Designing a minibinder against a Polyporales galactose-binding like protein

The target is a galactose-binding like protein from Polyporales.

Target sequence: MKSFFLLTSLAACALAQRMHIQAPTPGQTVSGNGTVTVELEQDPSLGPMRQTSVLIAIASCYDVCDQPDQWSPGTIVYNGGFDPEWNTSAPEKGHYQDFQVQLPGLQPGPIVFQVAHQYQVGGAELQPVFDYATVLVNVV

Starting binder sequence: GLSPAEHKEEIGEFVEQIVQVPKARQERDLEQFRGQIAAHSQAEREELAQILRENIAEATKEDVREIHQAILDLVEAQL

Every structure and outcome here is a computed prediction, not a measurement.

Problem: Does F to Y at position 33 enhance binding to the target?

Solution: No, it reduces predicted binding. In the binder's second helix, F33 rests against target P44 and L46. The mutant cannot be placed reliably, perhaps because a hydroxyl suits this nonpolar patch poorly.

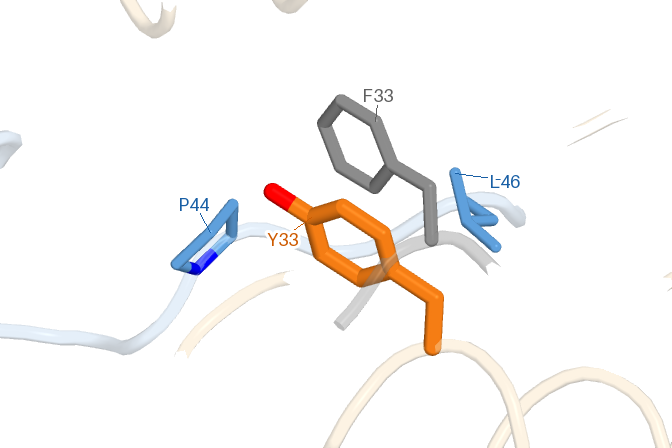
F to Y at position 33, with the old side chain gray, the new one orange, and target P44 and L46 blue. Each close-up shows one of several predicted models, with close polar atoms joined by dashes; the text follows the consensus of the predictions, so the two can differ.

Problem: Judge V to E at position 21 with Q to V at position 36: does binding drop?

Solution: Yes, predicted binding drops. The binder's loop residue V21 touches target W86, and its Q36 hydrogen-bonds to the backbone of target P44 and L46. Valine's side chain cannot make those bonds, but the mutant's placement is uncertain and neither edit can be blamed alone.

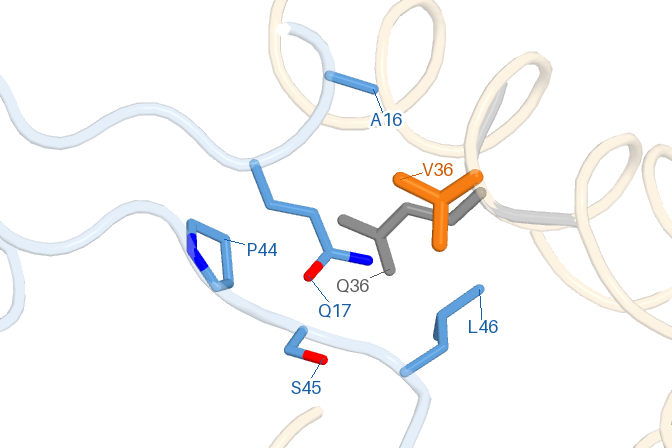
Q to V at position 36, overlaid on the earlier pose, near target P44, S45 and L46.

Problem: What does P to R at position 22 do to affinity?

Solution: It reduces predicted affinity. Binder P22 lies against target E92. Although arginine might pair with that acid, no dependable arrangement emerges; the binder's loop may need proline's rigidity.

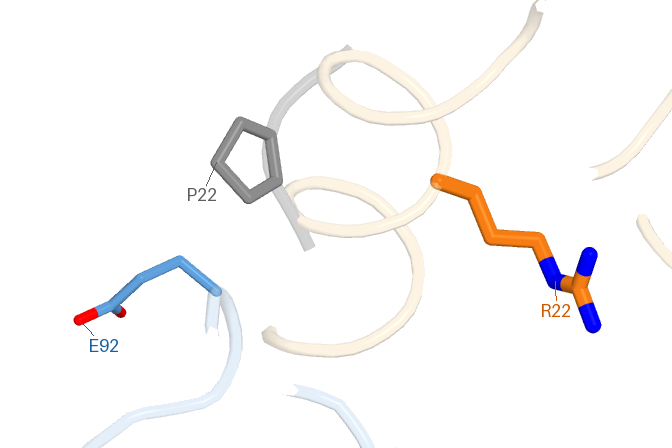
P to R at position 22, overlaid on the earlier pose, near target E92.

Problem: Is the mutant with Q to S at position 20 stronger or weaker than the running best?

Solution: Weaker, by prediction. Q20 ends the binder's first helix and touches target W86. Serine may be too short to reach, though the new geometry is uncertain.

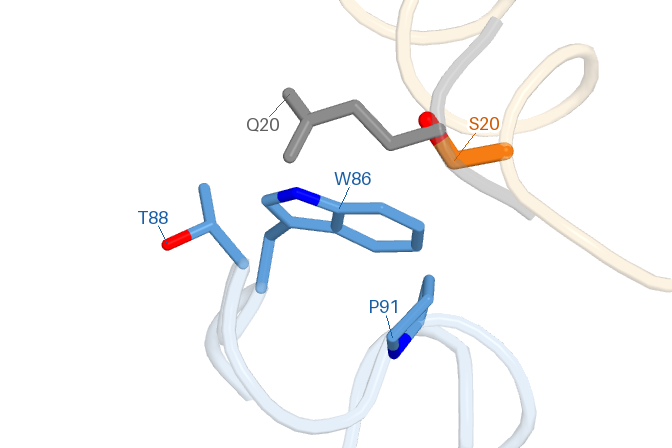
Q to S at position 20, near target W86, T88 and P91.

Problem: Is I to Y at position 37 likely to strengthen binding?

Solution: No, it is expected to weaken it. I37, in the binder's second helix, meets target L46. The mutant has no convincing fit, possibly because the ring crowds that leucine.

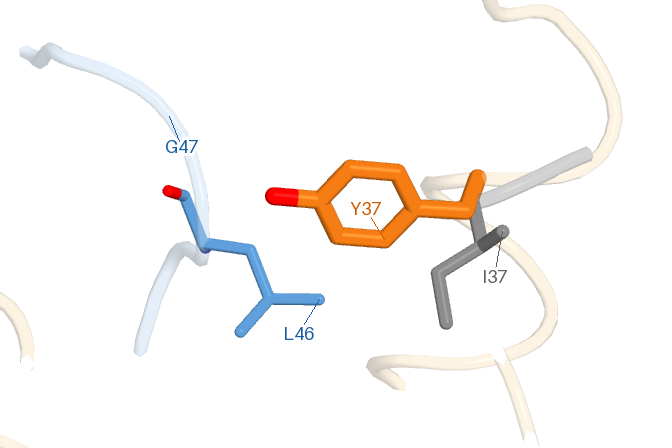
I to Y at position 37, overlaid on the earlier pose, near target L46 and G47.

Problem: Do P to A at position 22 and R to P at position 25 enhance binding?

Solution: No, they reduce modelled binding and leave the placement unclear. The binder gives up P22's contact with target E92, along with R25's salt bridge to target E41 and bond to the E92 backbone. Proline may also disturb the second helix, but the edits' effects cannot be separated.

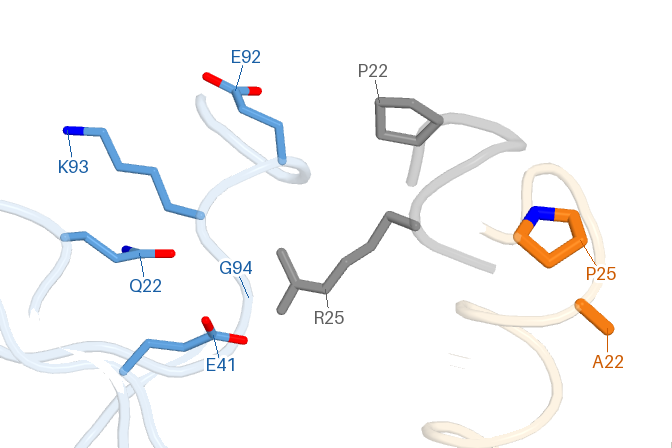
P to A at position 22 and R to P at position 25, overlaid on the earlier pose, near target E41 and E92.

Problem: Judge Q to W at position 20: does binding drop?

Solution: Yes, computed binding drops. No reliable arrangement replaces glutamine's contact with target W86. Since smaller and larger residues both fare worse, glutamine's size may suit this spot.

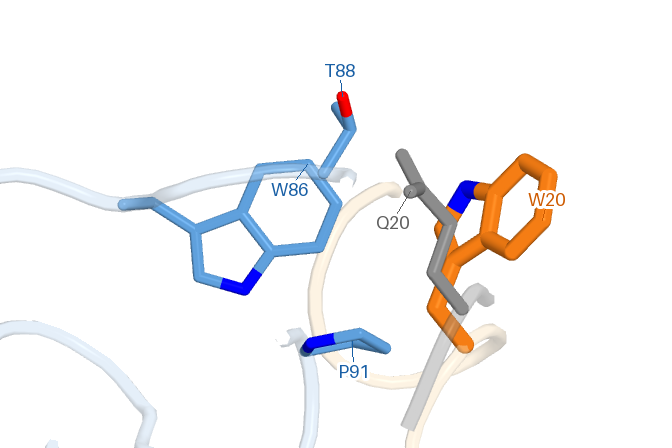
Q to W at position 20, near target W86, T88 and P91.

Problem: Excuse the basic question, but what does L to W at position 2 do to affinity?

Solution: It raises predicted affinity. In the binder's opening loop, leucine touches only target P48, while tryptophan also covers G47. A broad ring plausibly lies well against glycine's exposed backbone. Although binder F14 loses contact with target L46, this mutant becomes the running best.

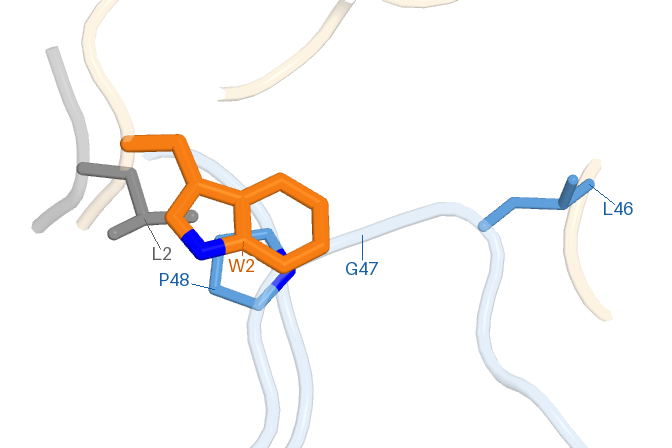
L to W at position 2, near target L46, G47 and P48.

Problem: Is the mutant with D to Y at position 29 stronger or weaker than the running best?

Solution: Stronger, as modelled, and the edit is kept. D29, in the binder's second helix, touches target P44 but puts a negative charge near target D43. Tyrosine lies against target E41, D43 and P44 and hydrogen-bonds to E41, probably trading repulsion for a closer fit. Elsewhere, binder Q17 switches its hydrogen bond from target H95 to W86, and binder H7 and I11 release target L46.

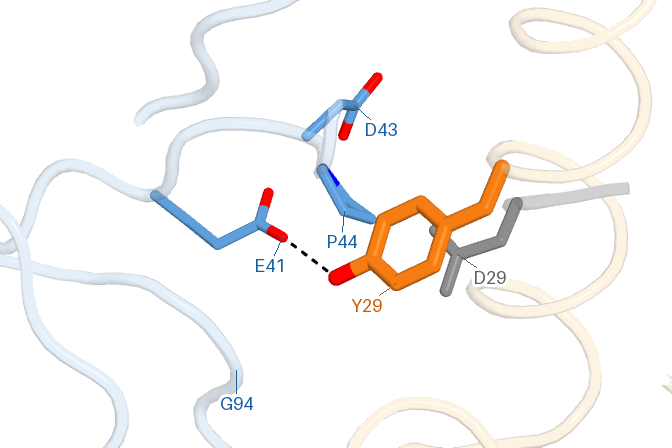
D to Y at position 29, near target E41, D43 and P44.

Problem: Is Y to E at position 29 likely to strengthen binding?

Solution: No, it is predicted to weaken it greatly, with no trustworthy placement. Losing the ring while returning an acid beside target E41 and D43 is the likely cause.

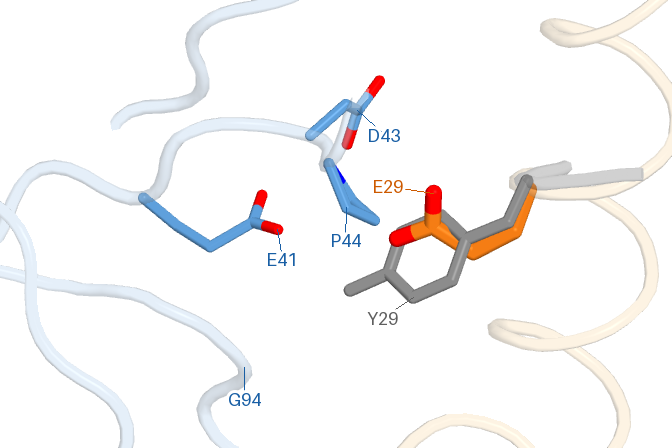
Y to E at position 29, near target E41, D43 and P44.

Problem: Does R to S at position 28 enhance binding?

Solution: No, predicted binding is about unaltered, so R28 stays. From the binder's second helix, arginine forms salt bridges with target E41 and D43 and a hydrogen bond with target H20. Serine makes no lasting contact, but the binder shifts and its R25 bridges to E41, which may compensate.

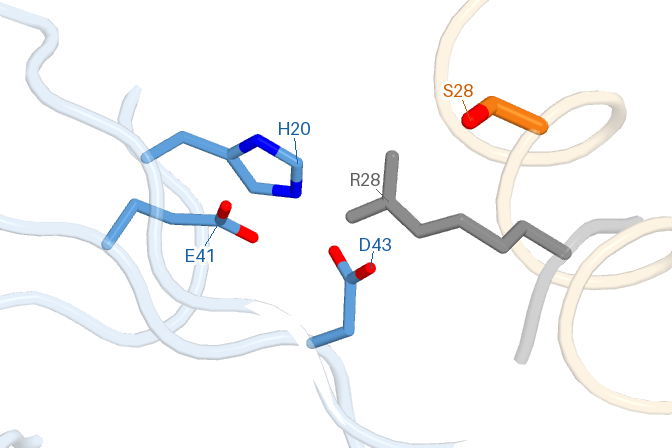
R to S at position 28, near target H20, E41 and D43.

Problem: Judge V to H at position 21: does binding drop?

Solution: Yes, modelled binding drops sharply. Binder V21 now only grazes target W86, P91, E92 and G94, and histidine brushes just P91 and G94. Contacts elsewhere are both gained and lost, and do not readily explain so large a fall.

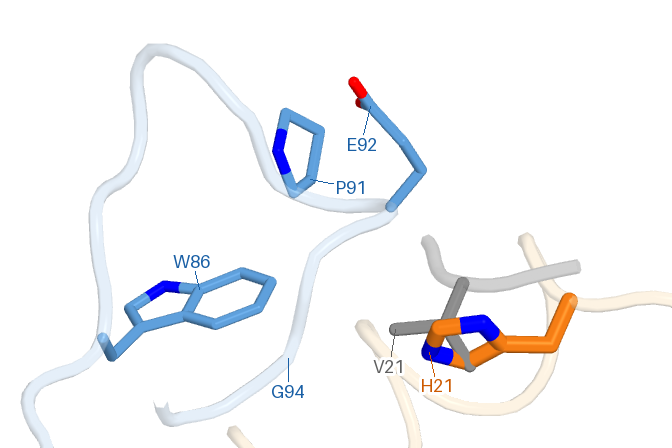
V to H at position 21, near target W86, P91, E92 and G94.

Problem: What does I to V at position 37 do to affinity?

Solution: It leaves predicted affinity about the same, and I37 stays. Valine scarcely reaches target L46, which isoleucine sits against, so this position seems to tolerate trimming better than tyrosine's bulk.

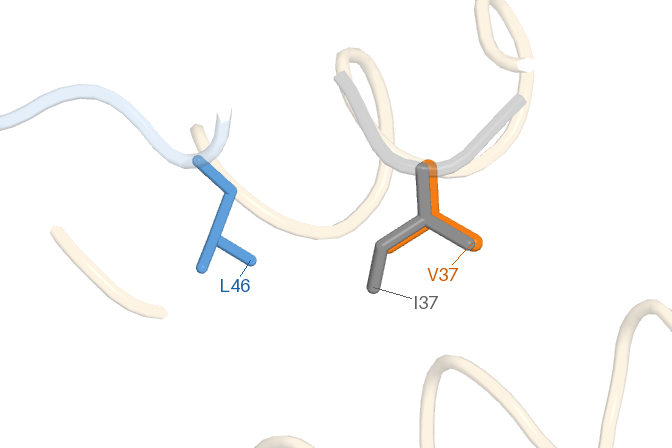
I to V at position 37, near target L46.

Problem: Is the mutant with Y to T at position 29 stronger or weaker than the running best?

Solution: Weaker, by prediction. Threonine keeps contact with target P44 but loses E41 and D43, and the binder shifts. A hydroxyl without tyrosine's reach appears insufficient.

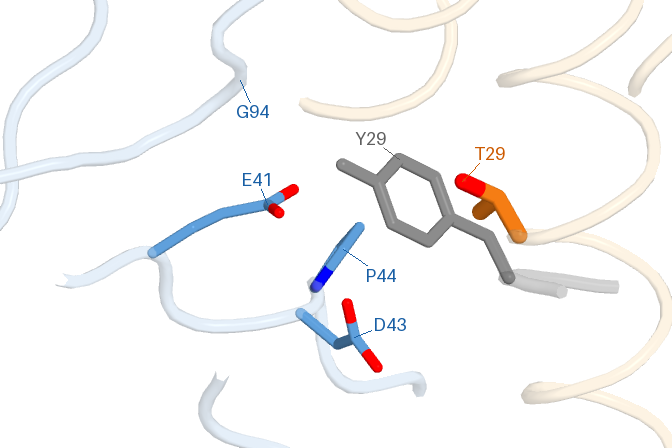
Y to T at position 29, near target E41, D43 and P44.

Problem: Is Q to V at position 36, on its own, likely to strengthen binding?

Solution: No, it is expected to weaken it. Q36, in the binder's second helix, now hydrogen-bonds to target S45 and the L46 backbone. Valine retains only nonpolar contact with L46, suggesting that those bonds matter.

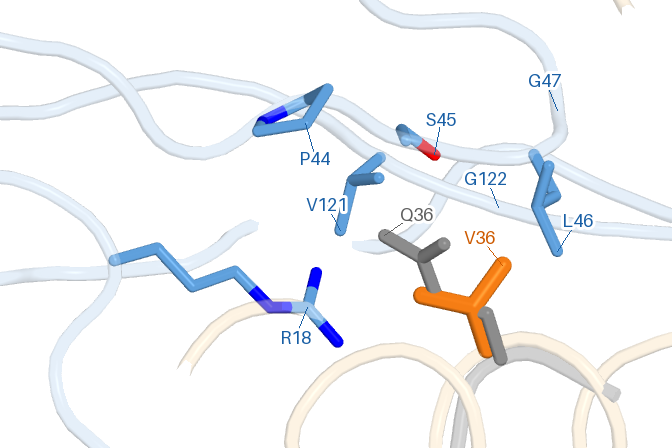
Q to V at position 36, near target P44, S45 and L46.

Problem: Do R to F at position 25 and Q to V at position 36 enhance binding?

Solution: No, they greatly reduce computed binding, leaving no dependable fit. Besides Q36's bonds, the binder forfeits those from R25 to target Q22 and the backbone of target E92 and K93. The fall exceeds that for valine alone, suggesting that phenylalanine adds to the cost.

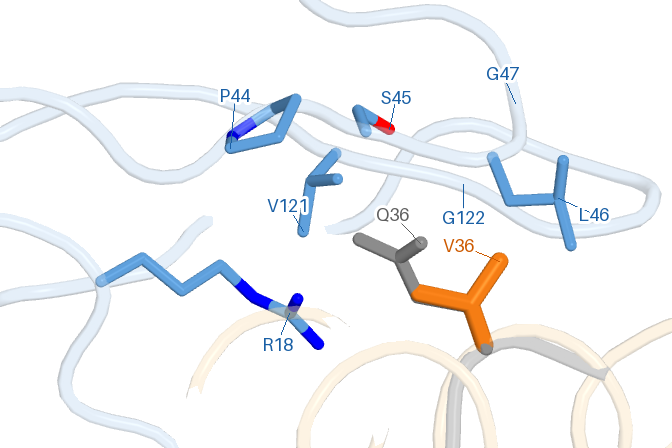
Q to V at position 36, overlaid on the earlier pose, near target S45 and L46.

Problem: Judge Y to V at position 29: does binding drop?

Solution: Yes, predicted binding drops. Like threonine, valine touches target P44 but misses E41 and D43. Tyrosine apparently offers more than the absence of a negative charge.

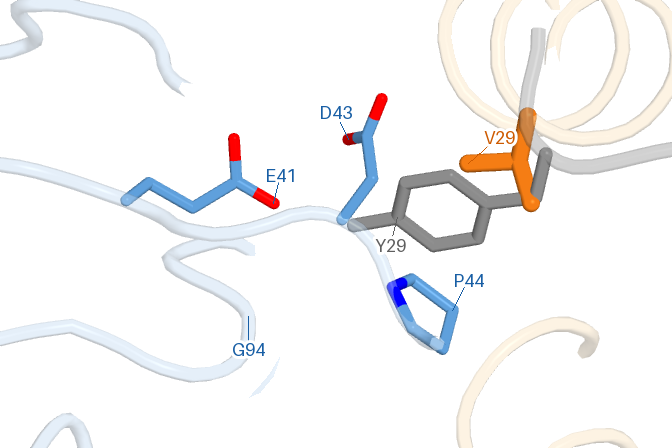
Y to V at position 29, near target E41, D43 and P44.

Problem: What does R to K at position 25 do to affinity?

Solution: It raises predicted affinity, and the edit is kept. Lysine preserves the hydrogen bonds to target Q22 and the E92 backbone, drops the one to target K93, and settles against target E41 in a salt bridge. Its compact charged tip may fit there more easily. Binder H7 and I71 also regain contact with target L46.

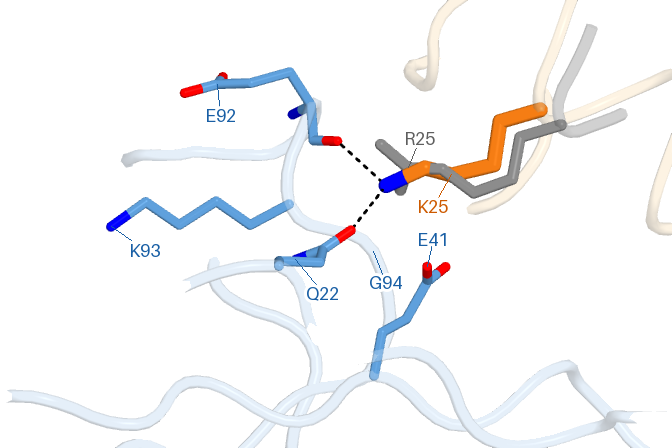
R to K at position 25, near target Q22, E41, E92 and K93.

Problem: Is the mutant with F to A at position 14 and Q to M at position 17 stronger or weaker than the running best?

Solution: Stronger, as modelled, and both first-helix edits are kept. Binder F14 lies against target S45 and L46, whereas alanine only skims P44. Binder Q17 touches target W86, whereas flexible, nonpolar methionine reaches target P44, W86, G94 and H95. That wider contact may explain the gain, but neither edit is tested alone.

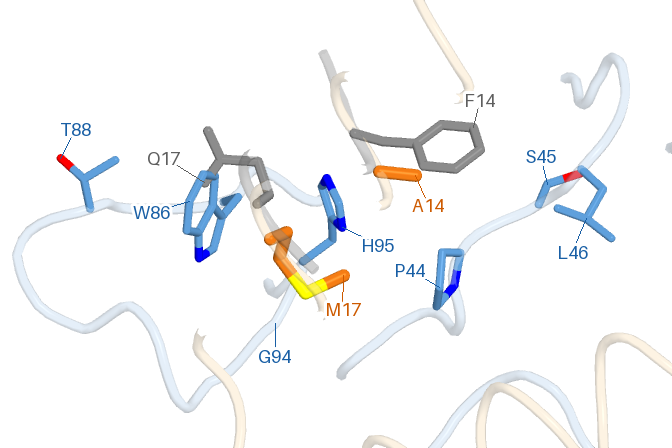
F to A at position 14 and Q to M at position 17, near target P44, L46, W86 and H95.

This last mutant is the best overall, with predicted binding far above that of the start and a confidently modelled interface. It carries W2, A14, M17, K25 and Y29.

Final binder sequence: GWSPAEHKEEIGEAVEMIVQVPKAKQERYLEQFRGQIAAHSQAEREELAQILRENIAEATKEDVREIHQAILDLVEAQL

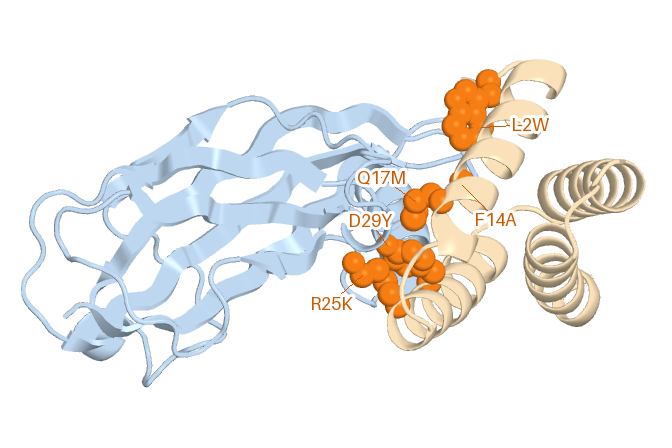
The final complex, with the target pale blue, the binder pale orange, and side chains that differ from the start as orange spheres.

What, then, does this target want? Around its loop from P44 to P48, the predictions favor nonpolar binder side chains: tryptophan at position 2, phenylalanine at 33, and isoleucine or valine at 37, with glutamine at 36 supplying hydrogen bonds. Facing the acidic patch of target E41 and D43, they favor tyrosine at 29 and lysine at 25, while arginine at 28 appears dispensable. Near target W86 and E92, they favor glutamine at 20, valine at 21, proline at 22, and methionine at 17 when paired with alanine at 14.

The predictions argue against an acid or a short side chain at binder position 29, histidine at 21, tyrosine at 33 or 37, serine or tryptophan at 20, arginine at 22, and valine at 36, especially alongside phenylalanine at 25.